The surface covered by the binder lay mostly on helices, with some adjoining loop residues, and drew on both ends of the target's chain. The target was an HTH arsR-type domain-containing protein, and the binder was a nanobody. Every structure and binding outcome described here came from computer prediction rather than measurement.

Target sequence: MSNAQDVLFKTLADPTRRAIFERLCRSGEQTVGALTAQAGISQPAVSKHLGVLKQAGLVRDRHEGRQTHYSAQPRALAPLLDWTGRMAGFWEKRFDDLENLLKRMDQ

Starting nanobody: EVQLVESGGGLVQAGGSLRLSCAASGSTSNILLVGWYRQAPGKQRVVVASILLNVLTGYSNSVKGRFTISRDNAKNTVYLQMNSLKPEDTAVYYCWLFTFDARSYWGQGTQVTVSS

Backbone model:
């Protein structure tokens, strides 16, 4: 994984992690507790997803007392947006190539 | 599966406006990218505007500042507001959706014709 685009795609391919990121984008800064209330998984699992998002640069944490707040960094998506824009410019017949590329990235 | 139904195309004079709509039905929770493409006669289909992860928008240089892509999540509908239309915007406009399970979905296209 030497490509920032690959890291972002793999980070956001998990539907639970993606939902957490999208919620932060829509709702603004949230505590781990608030995110857990709507996640359908345990708070340790939410915290693990937030750690992965933070490592990828997609979220930032902020400590206030004993609580940790997270906020989205949507501009960190720029490498993924750039990659998808280049791929989306292909002819329709080249979409099979895109699908095969994405399948290889899951390996 | 996802089905896409486009509407809003037509004939308009240069300088005018149109709003294209793309209604998505089916399972839409796994969307990576939605967008609008266009194909002018004798040309390749090219990207016009896109939304990544329901978060970031992108535009081709030829439409930046004139076109606006948006999405109404409650209606599962993607829009393309086209202002200050030019004859070179004449094309068939296609709605496109790409998912994290690597599937592409296209609408059948809607004709936009801009007369001078």
């Amino acid at each position: 994984m030497s490509n920032a685009q690959d890291v972002l795609f793999k980070t956001l391919a998990d539907p639970t992690r993606r939902a957490i990121f999208e919620r932060l984008c829509r709702s603004g800064e949230q505590t781990v507790g608030a995110l857990t209330a709507q996640a359908g998984i345990s708070q340790p699992a939410v915290s693990k997803h937030l750690g992965v998002l933070k490592q990828a640069g997609l979220v930032r944490d902020r400590h206030e007392g004993r609580q940790t707040h997270y906020s989205a960094q949507p501009r960190a998506l720029a490498p993924l947006l750039d990659w998808t824009g280049r791929m989306a410019g292909f002819w329709e017949k080249r979409f099979d190539d895109l699908e095969n590329l994405l399948k290889r990235m899951d390996q | 599966e996802v089905q896409l139904v486009e509407s809003g195309g037509g004939l308009v004079q240069a300088g005018g406006s149109l709003r294209l709509s793309c209604a998505a039905s089916g399972s839409t929770s796994n969307i990576l990218l939605v967008g609008w493409y266009r194909q002018a006669p004798g040309k390749q289909r090219v990207v016009v505007a896109s939304i990544l992860l329901n978060v970031l928008t992108g535009y081709s240089n030829s439409v930046k500042g004139r076109f606006t892509i948006s999405r109404d999540n409650a209606k599962n509908t993607v829009y393309l507001q086209m202002n200050s239309l030019k004859p070179e915007d004449t094309a068939v406009y296609y709605c496109w959706l790409f998912t994290f399970d690597a599937r592409s979905y296209w609408g059948q296209g809607t004709q936009v014709t801009v007369s001078s």

Residues are numbered sequentially along each chain, not by an antibody scheme. All edits were made in the binder, each time on the best design so far, called the current lead. The first lead was the starting nanobody, which had no reliable modelled position on the target.

## Mutant 1: L53F and F98E

L53F enlarged a CDR2 side chain, and F98E replaced a CDR3 ring with an acid. Neither old residue had assignable contacts. With both edits present, the binder's predicted hold loosened. The mutant also lacked a reliable pose, so contacts offered no explanation, and it was dropped.

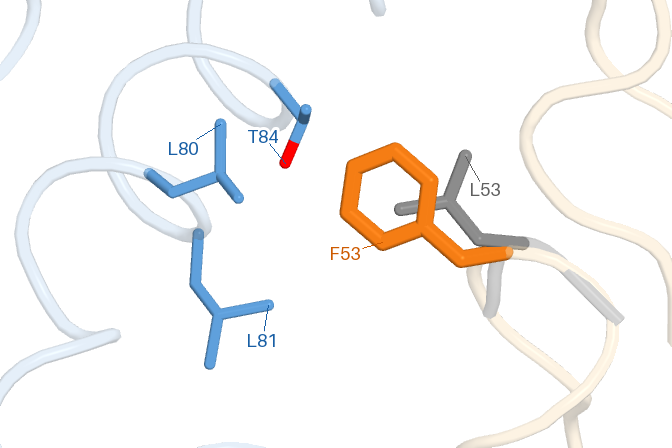
L53F near target L80, L81 and T84, with the old binder laid onto the new pose, the old side chain gray, the new one orange and target residues blue. Only one of the repeated predictions is pictured each time, with dashes for its possible hydrogen bonds; some don't hold up in repeat predictions, and the text doesn't count them.

## Mutant 2: F100W and S104L

F100W and S104L both added bulk to CDR3, where contacts were still undefined. Against the current lead, the pair roughly tied on predicted binding. Its placement remained uncertain, so the tie said little about either position, and the lead stayed.

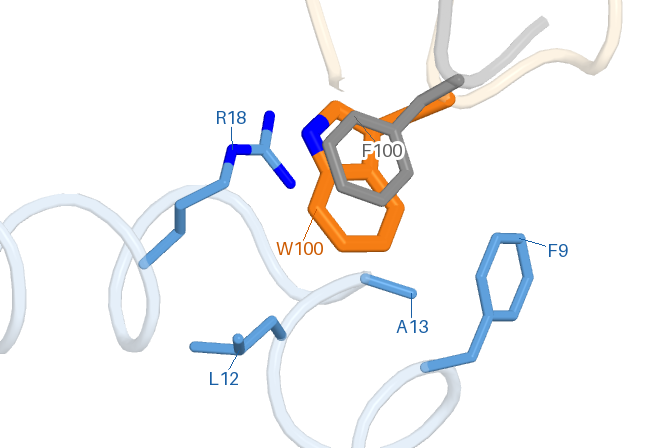
F100W beside target F9, L12, A13 and R18.

## Mutant 3: L56P and T57I

L56P and T57I changed neighboring CDR2 residues with no established partners. Benchmarked against the current lead, the mutant ranked lower for predicted binding and was discarded. Proline restricts the backbone and isoleucine lacks threonine's hydroxyl, but without a dependable pose neither could be blamed.

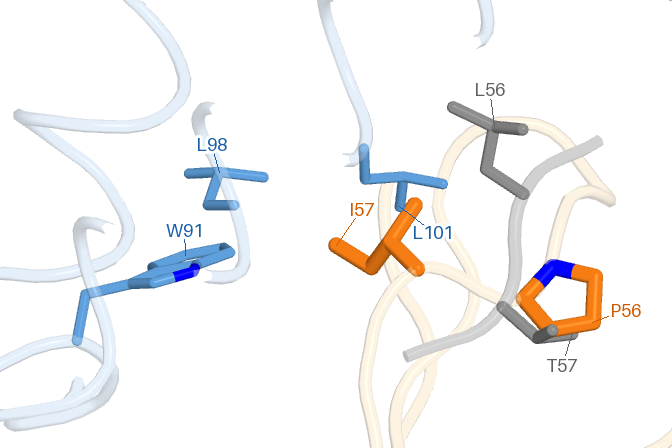
L56P and T57I near target W91, L98 and L101, with the old binder laid onto the new pose.

## Mutant 4: L53V

L53V shortened a CDR2 leucine whose contacts were unknown. The predicted effect was stronger binding, and the mutant became the current lead. A credible pose emerged, with V53 grazing target L12, E22 and L77. The smaller side chain may have let the loop settle against the helices.

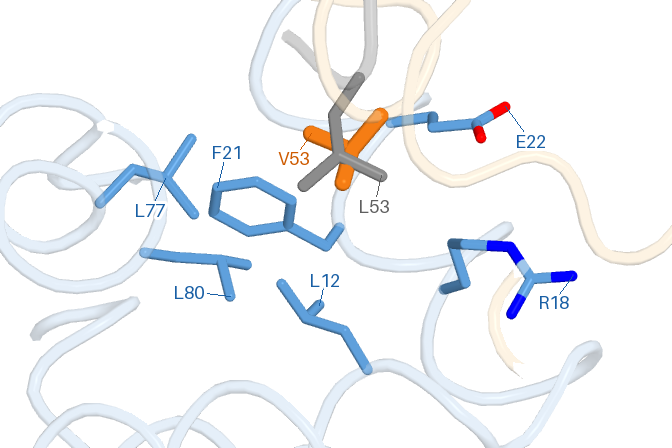
L53V among target L12, R18, F21, E22, L77 and L80.

## Mutant 5: L33I

L33I moved the branch point of a CDR1 side chain that only brushed target T84. With this edit, the predicted hold tightened, and it was carried forward.

I33 now packed against T84, and the binder shifted so that its Y37 met target A88 and its L52 met target L77. Branching nearer the backbone probably suited this close approach to the helix.

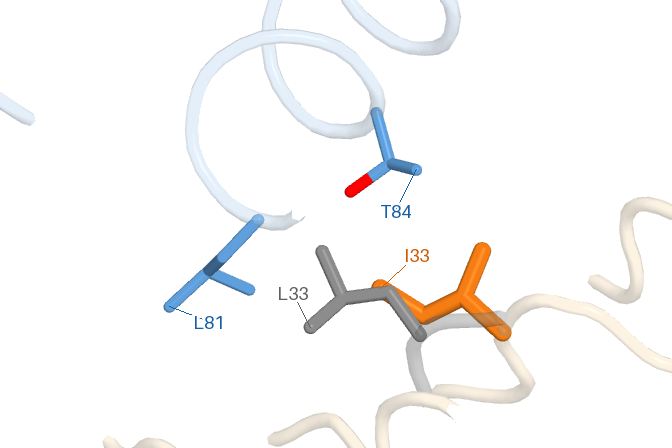
L33I beside target L81 and T84.

## Mutant 6: V55A and F100W

V55A trimmed a CDR2 residue resting on target E22 and C25, while F100W enlarged a ring lying against target F9, L12, A13 and R18. Against the current lead, the pair lost heavily on predicted binding and was rejected. No reliable pose survived. Lost packing at 55, crowding at 100, or both could have been responsible.

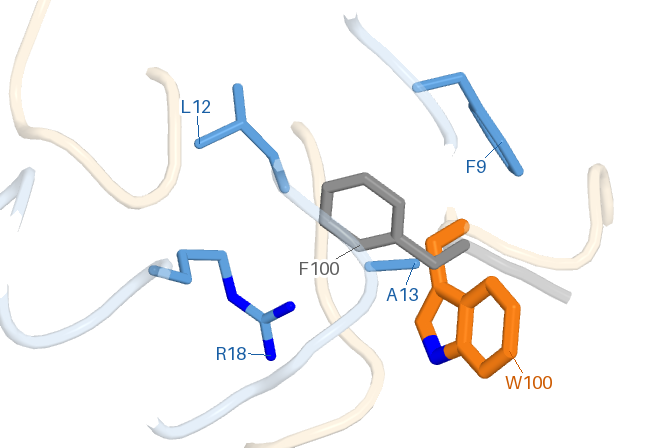
F100W near target F9, L12, A13 and R18, with the mutant laid onto the earlier design's pose.

## Mutant 7: S50E

S50E put an acid in place of a CDR2 serine with no consistent target contact. The mutant ranked below the current lead for predicted binding and was not kept.

E50 formed a salt bridge with target R94, but the binder moved and its L32 came off target T84. The ion pair apparently did not repay the disturbed packing.

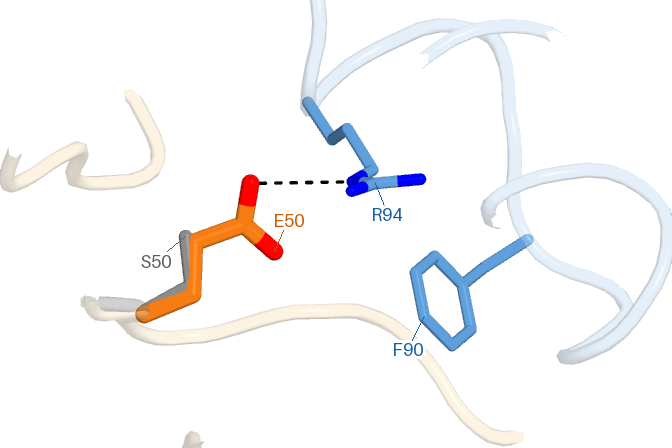
S50E near target F90 and R94, with the old binder laid onto the new pose.

## Mutant 8: L52R and F100N

L52R put a charge where leucine had packed against target L77 and L81. F100N removed the ring that met target F9, L12, A13 and R18. The predicted effect was much weaker binding, and the lead stood. The pose became unreliable, plausibly because two largely nonpolar patches now faced polar groups, though the edits' shares could not be separated.

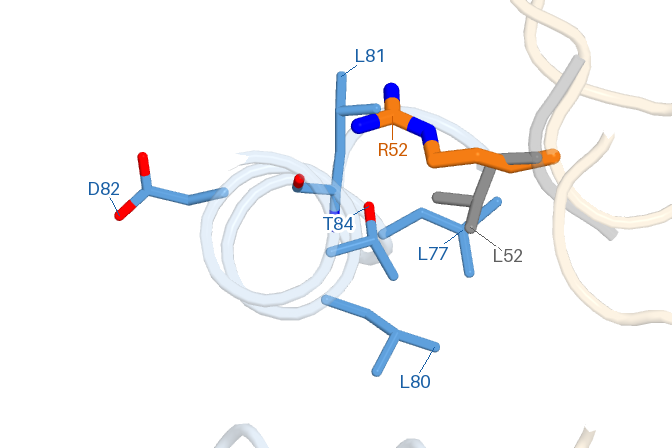
L52R near target L77, L80, L81, D82 and T84, with the mutant laid onto the earlier design's pose.

## Mutant 9: A102K and R103K

A102K and R103K placed lysines at two CDR3 positions that had no stable contact with the target. With both present, the predicted hold tightened greatly, and the mutant became the current lead.

K102 lay against target F9 and W83, while K103 found no lasting partner. The pose shifted, bringing binder W96 onto target T84 and binder W106 onto target A88. Binder S29 lost a backbone hydrogen bond to target R18, and binder N54 lost its hydrogen bond and packing with target E22. Lysine's long hydrocarbon stem can lie along aromatic rings, which may explain the gain, but neither edit was tested alone.

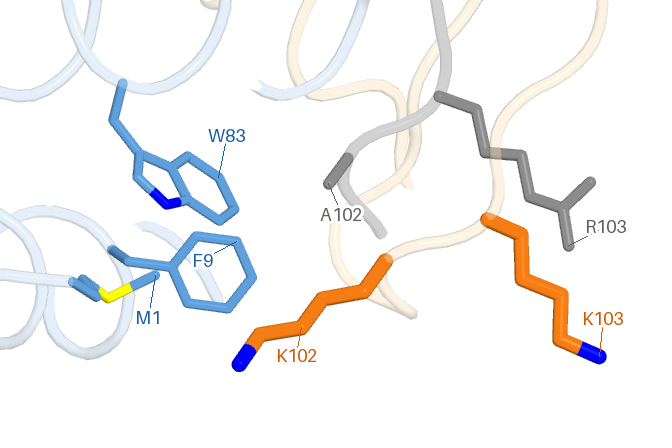
A102K and R103K, with target M1, F9 and W83.

## Mutant 10: S50D and L56F

S50D added an acid where serine skimmed target L81, and L56F put a ring where leucine packed against target L77. Against the current lead, this mutant lost by a wide margin on computed binding and was set aside. It had no dependable pose. A charge beside a leucine or a poorly fitting ring could each have contributed.

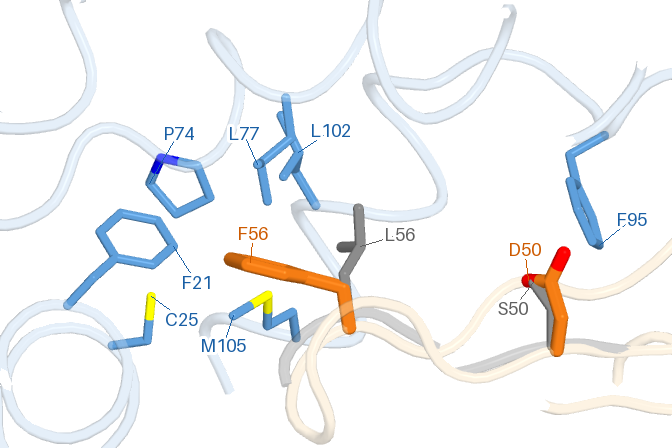
L56F and S50D, with target residues including F21, C25, L77 and F95, and the mutant laid onto the earlier design's pose.

## Mutant 11: Y59D and F100P

Y59D replaced a CDR2 tyrosine that lightly touched target R104, and F100P replaced the ring against target F9, L12, A13 and R18. The mutant ranked far below the current lead for predicted binding and was dropped.

D59 made no steady contact, and P100 kept only A13. The binder moved, gaining contacts that included a hydrogen bond from its N54 to target E22, but losing packing on target T84, M87 and A88. The missing ring was a plausible cause, though Y59D may also have mattered.

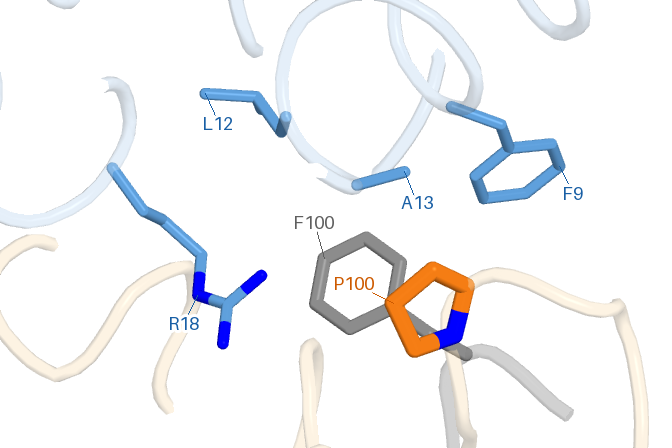
F100P beside target F9, L12, A13 and R18.

## Mutant 12: F100N

F100N alone exchanged the ring contacting target F9, L12, A13 and R18 for a small amide. The predicted effect was far weaker binding, so F100 stayed.

N100 packed against A13 and hydrogen-bonded to its backbone, but lost the other partners. Despite new contacts elsewhere, the shift pulled binder L32 off target L80 and T84, and binder W96 off target A88. A hydrogen bond apparently could not replace the ring's broad nonpolar surface.

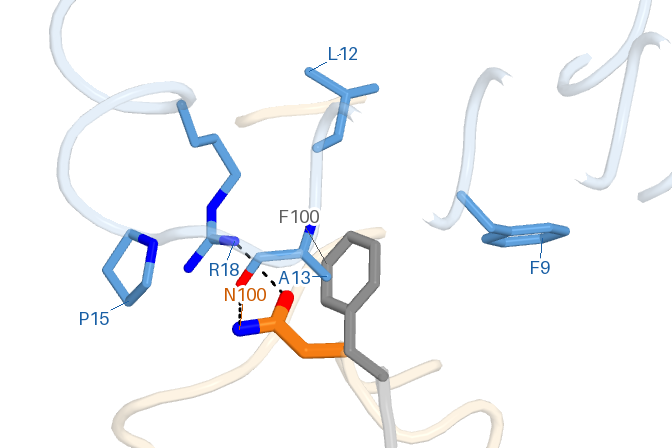
F100N beside target F9, L12, A13, P15 and R18.

## Mutant 13: L56Y

L56Y introduced a large aromatic side chain where leucine rested on target L77. With this edit, the predicted hold loosened sharply, and the lead was unchanged.

Y56 reached target C25, P74, W91 and L98 instead. In the shifted pose, binder L32, Y37 and F98 left target T84, A88 and M87, respectively, although F98 found other partners. The ring seemed to fit only by displacing the binder.

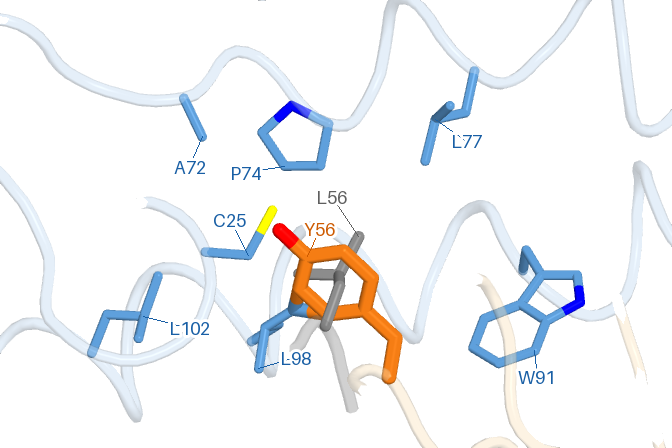
L56Y among target residues including C25, P74, L77, W91 and L98.

## Mutant 14: G58A and T99D

G58A in CDR2 and T99D in CDR3 changed residues without steady target contacts. Against the current lead, the pair won on predicted binding, and both edits were kept.

A58 just reached target L81, while D99 remained without a partner. Alanine may have stiffened the backbone or filled a small gap, but these sparse contacts did not explain the gain or show which edit produced it.

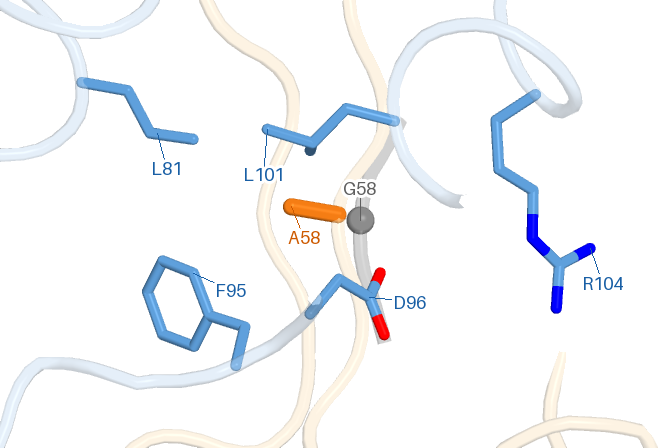
G58A near target L81, F95, D96, L101 and R104.

## Mutant 15: L32F

L32F enlarged a CDR1 residue nestled against target F9, L80, W83 and T84. Benchmarked against the current lead, it ranked lower for predicted binding and was rejected.

F32 kept those partners except T84. The binder shifted, its I33 and Y37 gaining contacts while its W96 left target T84 and A88 and its F98 left target M87. The rigid ring probably fitted less well than leucine and pushed CDR3 off this helix.

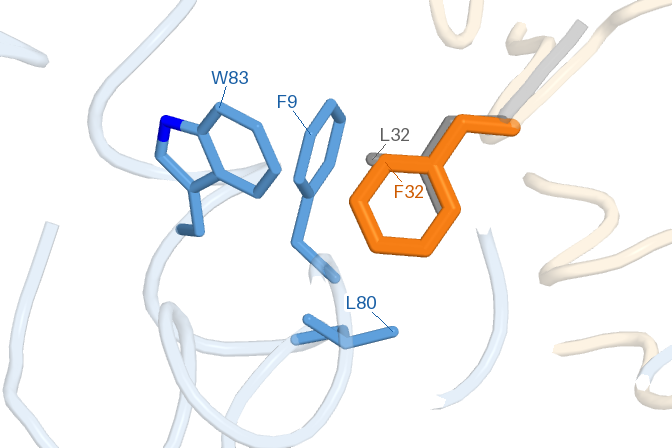
L32F beside target F9, L80 and W83, with the old binder laid onto the new pose.

## Mutant 16: S50G and F100L

S50G removed a side chain that grazed target L81, and F100L made the residue against target F9, L12, A13 and R18 aliphatic. The predicted effect was much weaker binding, and neither edit was retained.

G50 brushed target F90 and W91, and L100 lost A13. The binder moved, its L52 reaching target W91 and F95 while its L32 and Y37 lost packing. Nonpolar character alone may not have sufficed at 100, although glycine's flexibility was another possible cause.

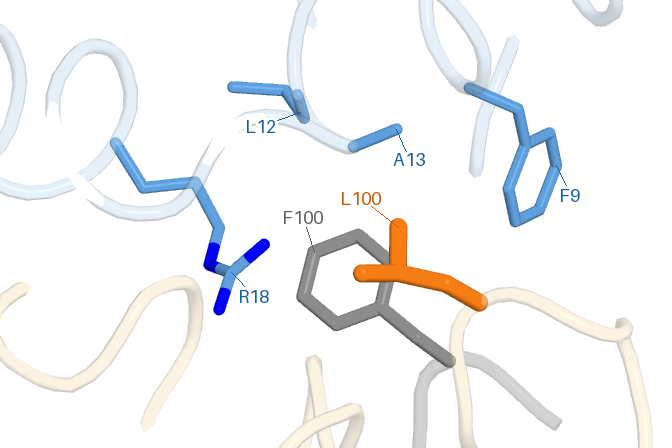
F100L beside target F9, L12, A13 and R18.

## Mutant 17: I31Y

I31Y replaced a CDR1 isoleucine in light contact with target R18. With tyrosine there, the predicted hold loosened, and I31 stayed. Y31 had no steady partner, while binder N61 gained a backbone hydrogen bond and binder K64 a salt bridge, both to target D97. These changes did not clearly account for the decline.

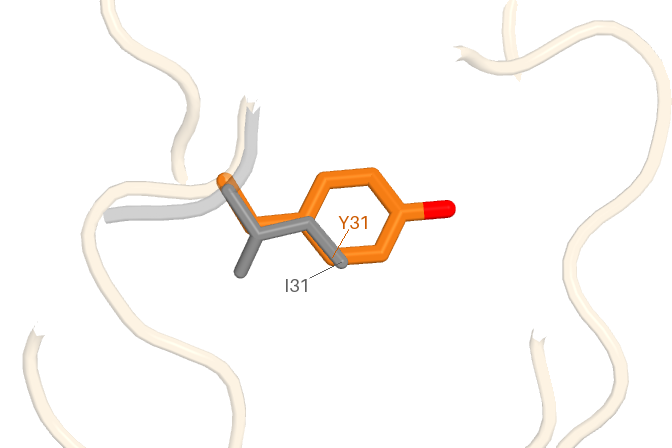
I31Y, with no target residue close enough to be drawn.

## Mutant 18: L56M

L56M changed the leucine now packed against target L77 and M105. Against the current lead, it roughly tied on modelled binding and was not adopted. M56 kept both partners and added target P74. A flexible nonpolar chain could presumably adapt to this space where tyrosine had not.

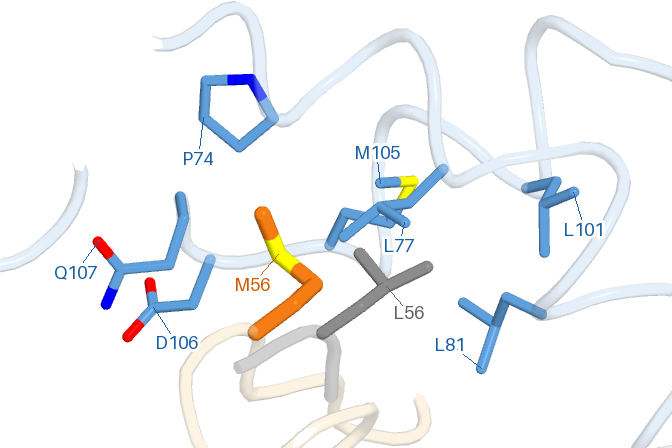
L56M among target residues including P74, L77, L81 and M105.

## Mutant 19: I33L and F98V

I33L restored leucine at the position packed against target T84, and F98V shrank the residue lying on target W83 and M87. The mutant ranked below the current lead for predicted binding and was dropped.

Both new residues kept those partners, and binder K102 gained target M1. However, binder W96 lost target T84 and binder W106 lost target A88. Mutant 5 had favored isoleucine at 33, so the reversal plausibly contributed, as may the smaller surface of V98.

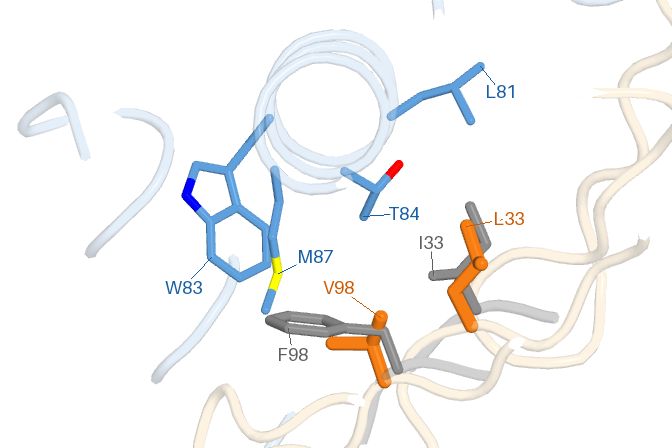
F98V and I33L beside target L81, W83, T84 and M87.

## The best design and the target's preferences

The best design overall was mutant 14, carrying L33I, L53V, G58A, T99D, A102K and R103K. Its predicted binding far exceeded that of the start, and its interface was modelled with confidence.

Final sequence: EVQLVESGGGLVQAGGSLRLSCAASGSTSNILIVGWYRQAPGKQRVVVASILVNVLTAYSNSVKGRFTISRDNAKNTVYLQMNSLKPEDTAVYYCWLFDFDKKSYWGQGTQVTVSS

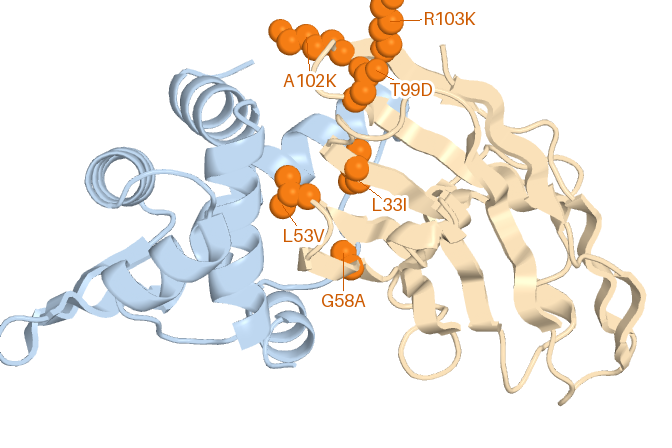
The final complex, with the target pale blue, the binder pale orange and side chains that differ from the start as orange spheres.

The predictions favored closely fitted, largely nonpolar packing. In CDR3, they favored phenylalanine at 100 against target F9, L12, A13 and R18. Binder F98 and W96 covered the target helix from W83 to A88, and K102, introduced together with K103, lay on target F9 and W83. In CDR1, leucine at 32 and isoleucine at 33 suited the surface around target T84.

In CDR2, the predictions favored a compact valine at 53 and leucine or methionine at 56, both beside target L77. Binder L52 covered target L77, L80 and L81, while binder N54 and V55 met the stretch from target E22 to R26. Framework residues Y37, V47 and W106 extended the interface over target A88, F90 and F95.

The predictions argued against rings at binder positions 31, 32 and 56, an acid at 50, and the loss of F100. New salt bridges and hydrogen bonds did not rescue mutants that gave up packing along the target's T84 helix.